The target is a DUF6984 family protein from Sphingobacterium daejeonense.

Target sequence: MENRNLNIQEVLFVESLLKDTVEWKKYILQLRTAKIIDLNVKYCLRFLLQEYNYNDIETFGSNMLQKQVIDLDSVPVLISLDLDRNGNLYELDVWKSDFSDISINIFDTKVVVVNRH

The site is a face of beta strands bordered by loops, and the binder is a nanobody.

Starting sequence: QVQLQESGGGLVQAGGSLRLSCAASGTSVSLAFAGWYRQAPGKEREFVATIASEEGISYADSVKGRFTISRDNAKNTVYLQMNSLKPEDTAVYYCAVKLFGEPGIPYWGQGTQVTVSS

Modelled complex:
């Protein structure tokens, strides 16, 4: 798997999710120095933090937050931002509630991301 | 390894109620996004209701106010209470579970038939 840098839209989107978290300063620093491990899943961002290398990639620990946006067909698109077992940024995962293709561009939209009920 | 077993389907008259259950094994529903989906003959599968580990709940517009999704973590089971049933609710109902930390395809149950007669 080849690593890549986050683009500006990805950074801004993830920072918008982090702004109200308790440890937001920690996570923003991790985000701004991280690379992405490409899992070949649309909108999924698996973070490789600066202090890790390929062989040190941690595993899923916990779900930190969940948000949603409504796609053009009125079906919710779910957004999960997860931490690894050390409490560090792990993965952004995005999927549509019916598991069909997502029509909106999650990273380009100005749709207000809201908490799930 | 992850297995989902739906139950509680059947035949019911319009206006009636049913409660569907989705018993999970090989994972914990408290660590997952879970949902109910339905597919009528000749139609695409559609979202009905979802519940996440942080108590996020969403419903399709067609079932709001009539259906209630819930979760019992001790029994590792997700429920769908269906009230005020209509003939258009007739479908095979599927449970699905997507685990946090596993991007990609969810796990699906085999489905349970719900038939609402007039």

Numbering runs sequentially along each chain, without an antibody scheme. At the start, binder F33, Y37, K98, P106 and W108 gather around target F99, while the binder's CDR3 loop reaches across to target F60 and V41. All structures are modeled, and every verdict on binding is a prediction rather than a measurement. Each candidate is compared with its parent, the best design so far.

## Candidate 1

Problem: Could S53->K/S58->G/K98->Y/P103->V, spanning CDR2 and CDR3, give the binder a tighter hold?

Solution: No, the predicted hold is far looser. In the parent, S53 grazes target N63, S58 hydrogen-bonds to target Q68, K98 forms a salt bridge with target D93, and P103 rests on target V41, C44 and E91. The candidate cannot be placed reliably. Losing the salt bridge may matter, but no single replacement can be blamed.

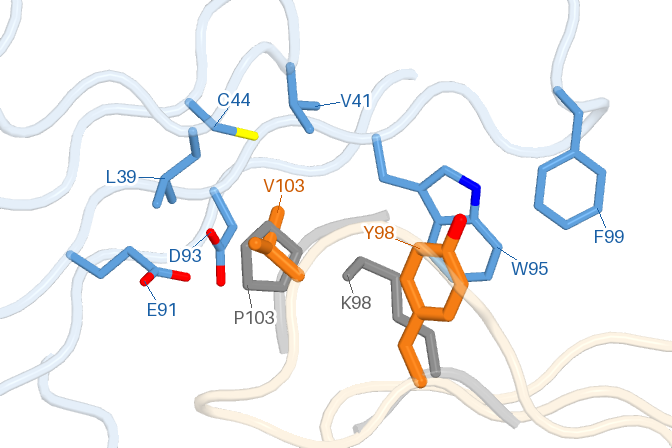
P103->V and K98->Y, with old side chains gray, new ones orange, and target residues including V41, D93 and W95 blue. Throughout, dashed lines are the polar contacts of just the one model drawn; some don't hold up in repeat predictions, and the text doesn't count them.

## Candidate 2

Problem: Is binding preserved, improved or reduced following G101->N in CDR3?

Solution: Reduced, the prediction says. The glycine backbone hydrogen-bonds to target D82; asparagine gives up that bond and leans on target F60. Glycine may allow a backbone shape that other residues find awkward.

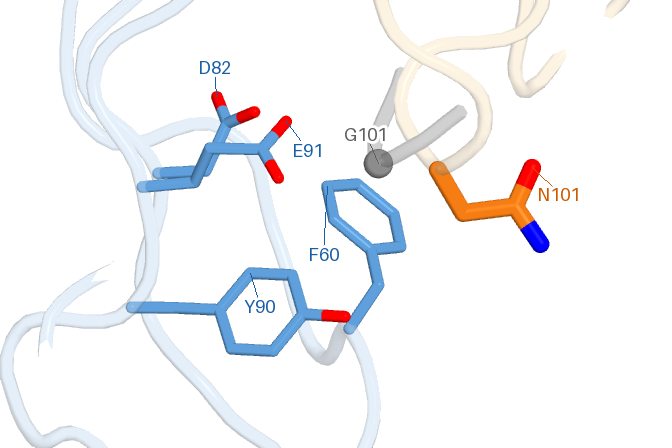
G101->N beside target F60 and D82.

## Candidate 3

Problem: True or false: G101->W would boost the binder's affinity.

Solution: False; predicted affinity falls steeply. The parent's bond to target D82 gives way to a model with no dependable binding arrangement. Plausibly this bend in CDR3 has no room for an indole ring.

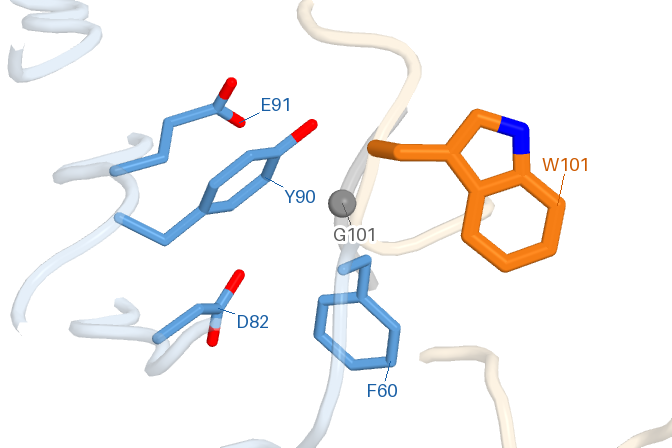
G101->W with target F60, D82, Y90 and E91.

## Candidate 4

Problem: Could I51->E in CDR2 tighten the hold?

Solution: No, the modeled hold stays similar. Neither isoleucine nor glutamate keeps in contact with the target, which probably explains why the new charge matters so little. The parent stays.

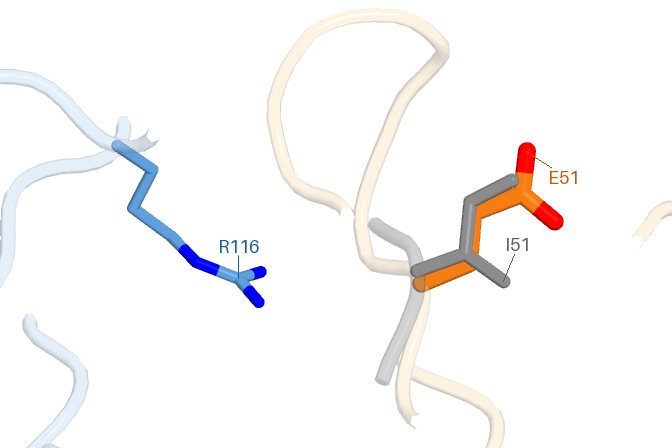
I51->E, shown with target R116.

## Candidate 5

Problem: Does A52->K in CDR2 preserve, improve or reduce binding?

Solution: Predicted binding is preserved. Alanine only brushes target Q66 and R116, whereas the longer lysine hydrogen-bonds to target Q68 and lies against L78. Binder A32 and A96 also gain contacts, but framework Y37 and F47 lose some. Gains and losses seem to cancel, and the replacement is not kept.

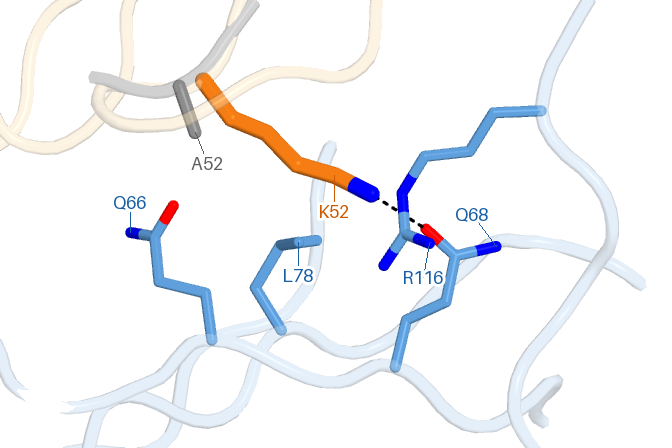
A52->K among target Q66, Q68, L78 and R116.

## Candidate 6

Problem: True or false: S53->H in CDR2 would raise affinity.

Solution: False; computed affinity stays level. Histidine settles against target N63, which serine hardly reaches. Extra contact with this polar side chain apparently adds little, and serine remains.

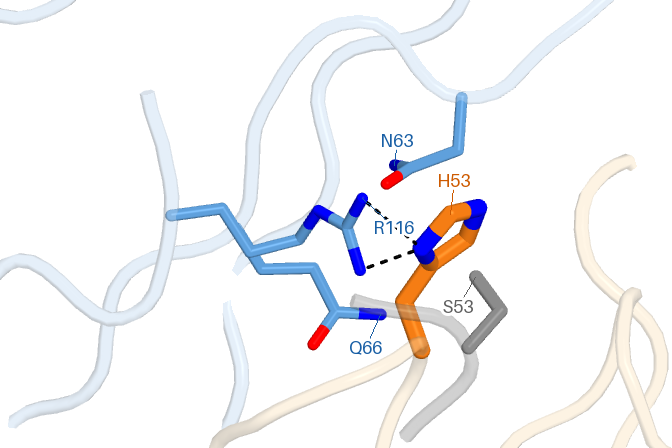
S53->H with target N63, Q66 and R116.

## Candidate 7

Problem: Could T50->D in CDR2 give a firmer grip?

Solution: No, a looser one is expected. Threonine sits lightly by target S97. Aspartate makes a salt bridge with target R116, but binder F33 parts from target F99, and binder F47 from target P76 and S97. The new charge pair seems not to repay the lost aromatic packing.

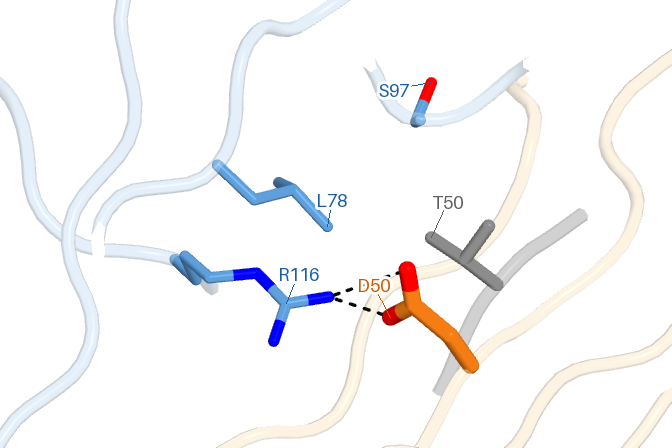
T50->D with target L78, S97 and R116.

## Candidate 8

Problem: Is binding preserved, improved or reduced after P103->R in CDR3?

Solution: Reduced, as modeled. Proline fits against target V41, C44 and E91. Arginine reaches target L39 and pairs with E91, yet brings its positive charge close to target R46. Binder F33 and K98 also lose touch with target F99. Repulsion and disturbed packing may both contribute.

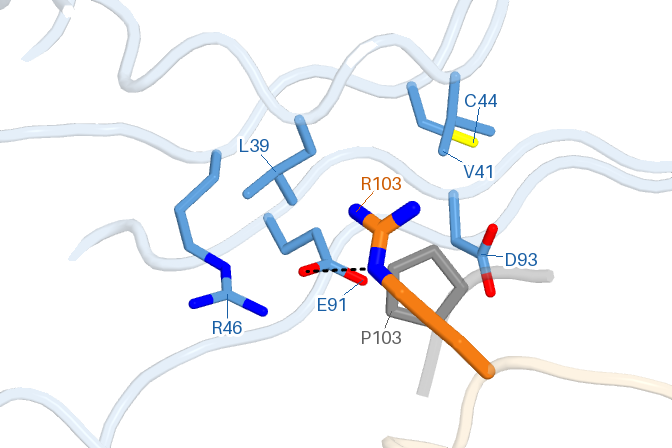
P103->R among target L39, V41, C44, R46 and E91.

## Candidate 9

Problem: True or false: F100->E in CDR3 would boost affinity.

Solution: False; predicted affinity is about unchanged. Phenylalanine covers target F60, N63, Q66 and S80. Glutamate keeps only F60 and approaches the like-charged target D82. Binder A96 gains contact with target F99, while binder Y37 and F47 shed some packing. The contacts do not readily explain this tolerance. The parent stays.

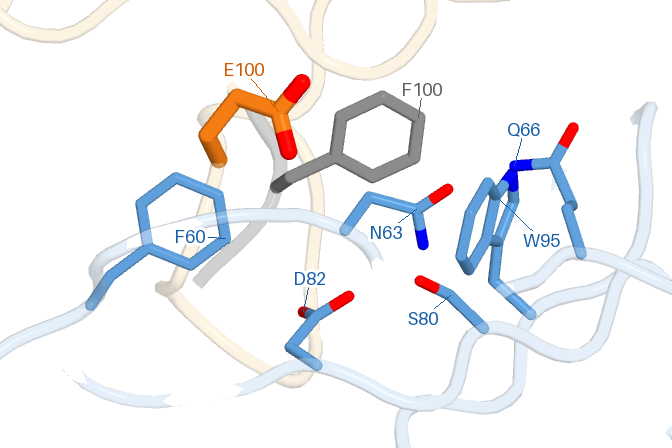
F100->E with target F60, N63, Q66, S80 and D82.

## Candidate 10

Problem: Could G101->A in CDR3 tighten the binder's hold?

Solution: No, the computed hold loosens. Like asparagine, alanine touches target F60 and forfeits the backbone bond to target D82. Since even a methyl group carries a cost, the position probably needs glycine's flexibility or its lack of a side chain.

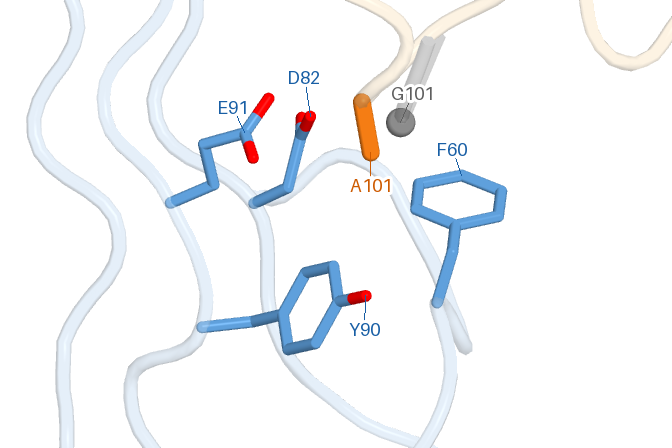
G101->A beside target F60 and D82.

## Candidate 11

Problem: Is binding preserved, improved or reduced following F33->Y/E55->G/G56->R/F100->S, across all three CDRs?

Solution: Predicted binding is reduced. Y33 keeps the ring's contacts with target L78, W95 and F99 and adds S97. G55 gives up a faint touch on target H117. R56, where glycine has no lasting contact, hydrogen-bonds to target Q68 but nears the positive target R116. S100 retains only target F60. Binder F47 loses some packing, while A96 gains some. The cost cannot be assigned to any one replacement.

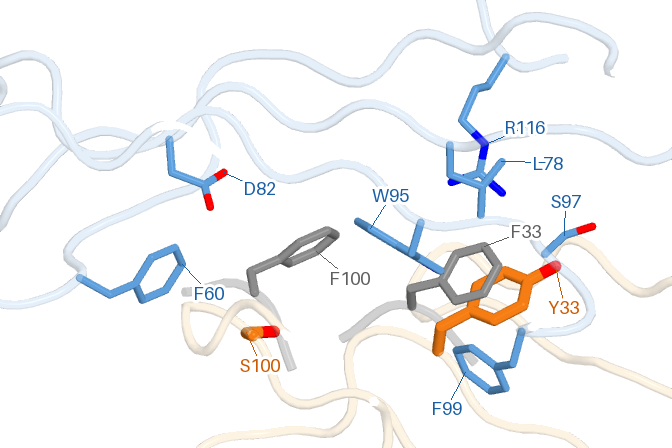
F33->Y and F100->S with target F60, L78, W95, S97 and F99.

## Candidate 12

Problem: True or false: E54->D in CDR2 would increase affinity.

Solution: True, predicted affinity goes up. Glutamate has no steady partner. Aspartate forms a salt bridge with target R116, rests against target H117, and bonds through its backbone to target Q66, although binder F47 slips off target S97. The charge is the same, so the shorter side chain probably lets the loop seat better. This candidate becomes the parent.

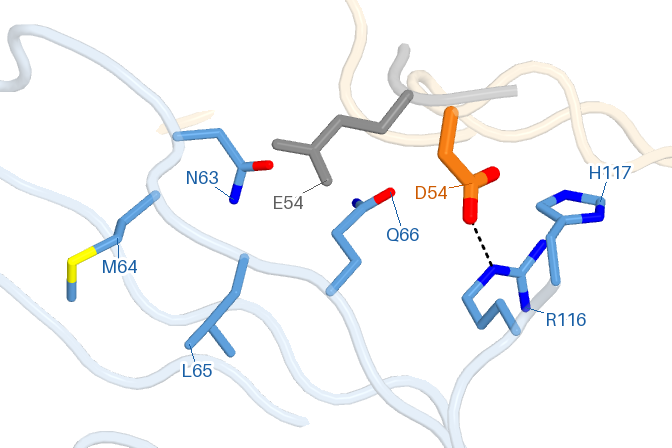
E54->D with target Q66, R116 and H117.

## Candidate 13

Problem: Could A32->L/A34->T/G56->R/S58->N, in CDR1 and CDR2, give a tighter hold?

Solution: Yes, the modeled hold is tighter. Where alanine skims target Q66 and W95, L32 lays a larger nonpolar surface on target S80 and W95. Position 34 stays out of contact. R56 turns glycine's faint touch into hydrogen bonds with the backbone of target Q66 and H117, and lies along K67 and Q68. S58 has no lasting contact in this parent, but N58 bonds to target Q68 and meets P76.

Binder D54 loses its salt bridge and backbone bond, so the new contacts apparently outweigh these. The credit belongs to the group, and all four replacements join D54 in the new parent.

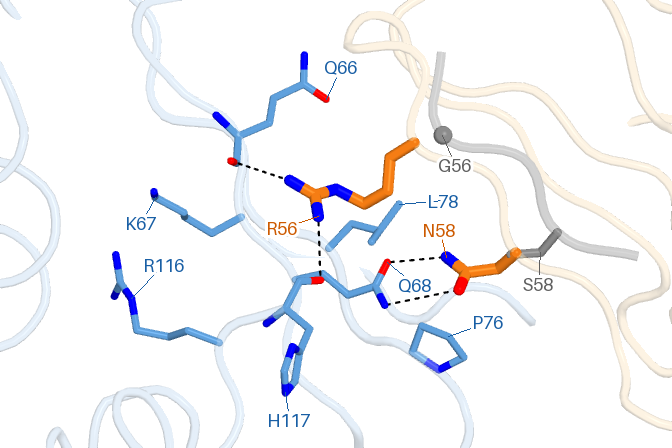
G56->R and S58->N with target Q66, K67, Q68, P76 and H117.

## Candidate 14

Problem: Does P106->A in CDR3 preserve, improve or reduce binding?

Solution: It improves predicted binding. Proline and alanine both touch target F99, and binder P103 now also reaches target D93. Removing the proline ring may free the loop to settle more closely. The replacement is carried forward.

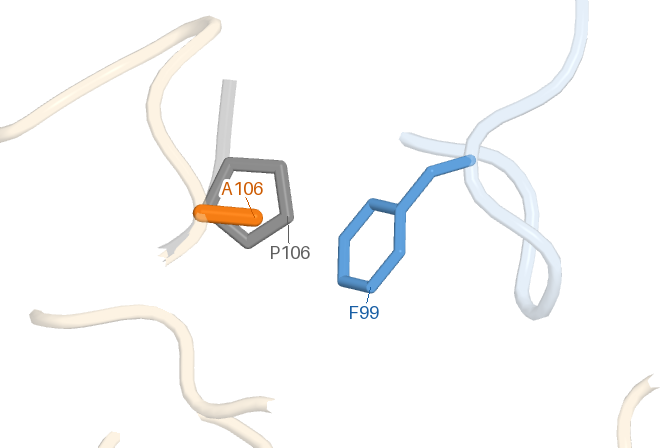
P106->A beside target F99.

## Candidate 15

Problem: True or false: S53->R in CDR2 would boost affinity.

Solution: False; computed affinity drops sharply. In this parent, serine hydrogen-bonds to target Q66. Arginine loses that bond and scarcely meets target N63. Binder L32 also leaves target S80 and W95, and binder F47 leaves target P76. Histidine is tolerated in the starting design, where serine lacks this bond, so the position may have grown more demanding, or arginine may simply fit less well.

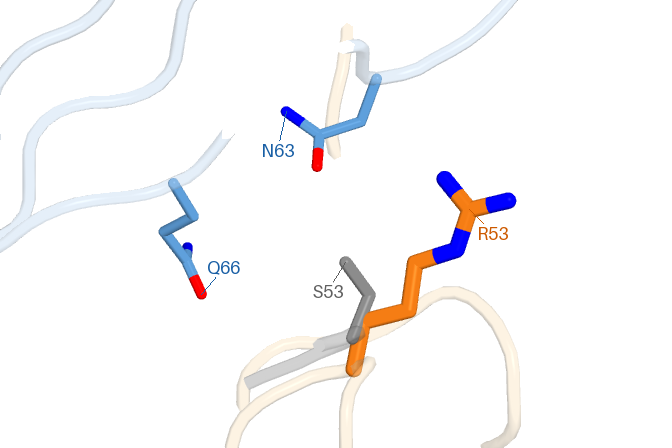
S53->R with target N63 and Q66.

## Candidate 16

Problem: Could R56->I/N58->R/F100->E/P103->S, in CDR2 and CDR3, strengthen the hold?

Solution: No, a much looser hold is predicted. I56 cannot make arginine's bond to the target Q66 backbone and shifts to target R116 and H117. R58 bonds to target S97 instead of Q68. E100 loses target N63, and S103 trades target L39 and V41 for hydrogen bonds to E91. Elsewhere, binder D54 and G104 gain polar contacts while L32 and F47 lose packing. The new bonds apparently fail to compensate, though the individual costs are unresolved.

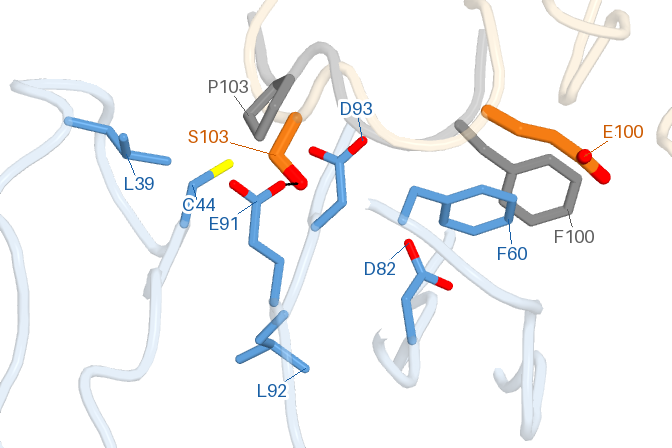
P103->S and F100->E with target L39, C44, F60, E91 and D93.

## Candidate 17

Problem: Is binding preserved, improved or reduced after F33->M/T50->I/K98->I/P103->R, across all three CDRs?

Solution: Greatly reduced, by prediction. The replacements remove the ring lying on target L78, W95 and F99, the threonine near target S97, the charge paired with target D93, and the proline against target V41 and C44. No trustworthy pose emerges, so new contacts cannot tell us which loss matters most.

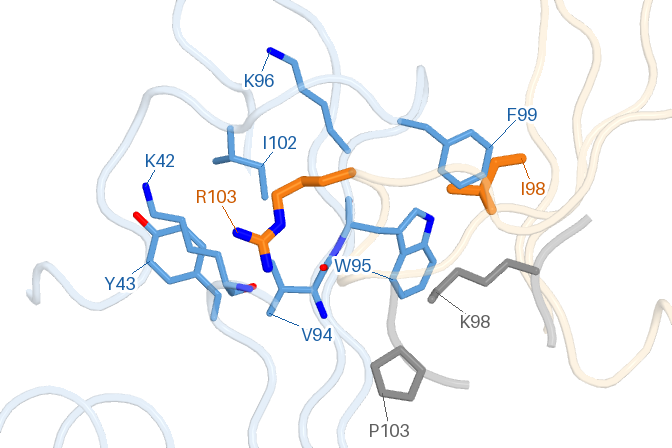
P103->R and K98->I, with the candidate laid onto the parent's pose, alongside target K42, Y43, W95 and F99.

## Candidate 18

Problem: True or false: A96->V, at the base of CDR3, would raise affinity.

Solution: False; expected affinity goes down. Valine presses on target F99, which alanine only grazes, so the contacts alone do not explain the decline. Its branched side chain might crowd its neighbors. Alanine stays.

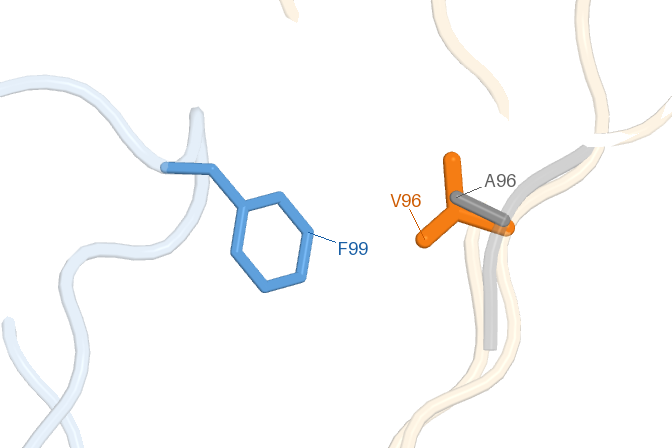
A96->V beside target F99.

## What the target wants

The best design is candidate 14, carrying A32->L/A34->T/E54->D/G56->R/S58->N/P106->A. It is predicted to bind far better than the start, and its interface is modeled with confidence.

Final sequence: QVQLQESGGGLVQAGGSLRLSCAASGTSVSLLFTGWYRQAPGKEREFVATIASDERINYADSVKGRFTISRDNAKNTVYLQMNSLKPEDTAVYYCAVKLFGEPGIAYWGQGTQVTVSS

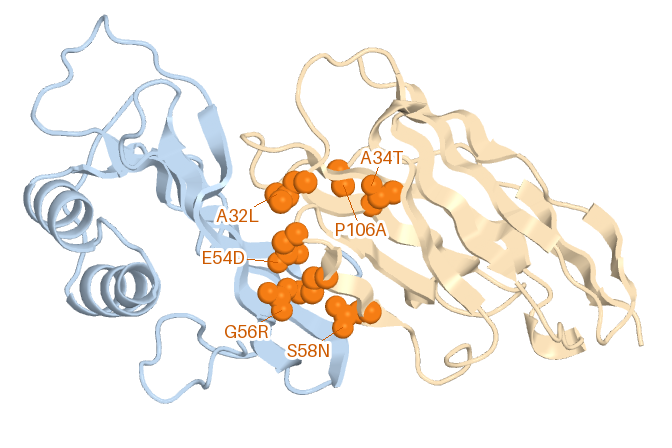
The whole final complex, with the target pale blue, the binder pale orange, and side chains that differ from the start as orange spheres.

The predictions favor a largely aromatic and nonpolar cover over target L78, W95 and F99, supplied by binder L32, F33, Y37 and W108, with F47 nearby on target P76. Small alanines suit binder positions 96 and 106. Binder K98 supplies a positive partner for target D93; both candidates lacking it fare very poorly, though neither isolates its role.

In CDR2, they favor polar side chains facing the target strand from Q66 to Q68: a small hydrogen-bonding serine at 53, aspartate over glutamate at 54, and arginine at 56 with asparagine at 58, the last two supported only as part of a group. In CDR3, they favor glycine at 101, whose backbone bonds to target R46 in the final model, and a compact proline at 103 against target L39, V41 and C44. Binder position 100 is more forgiving, at least in the starting design.

The predictions argue against adding a side chain at binder position 101, placing arginine at 53 or 103, or using aspartate at 50 or valine at 96. More broadly, they discourage gaining a salt bridge at the expense of existing packing.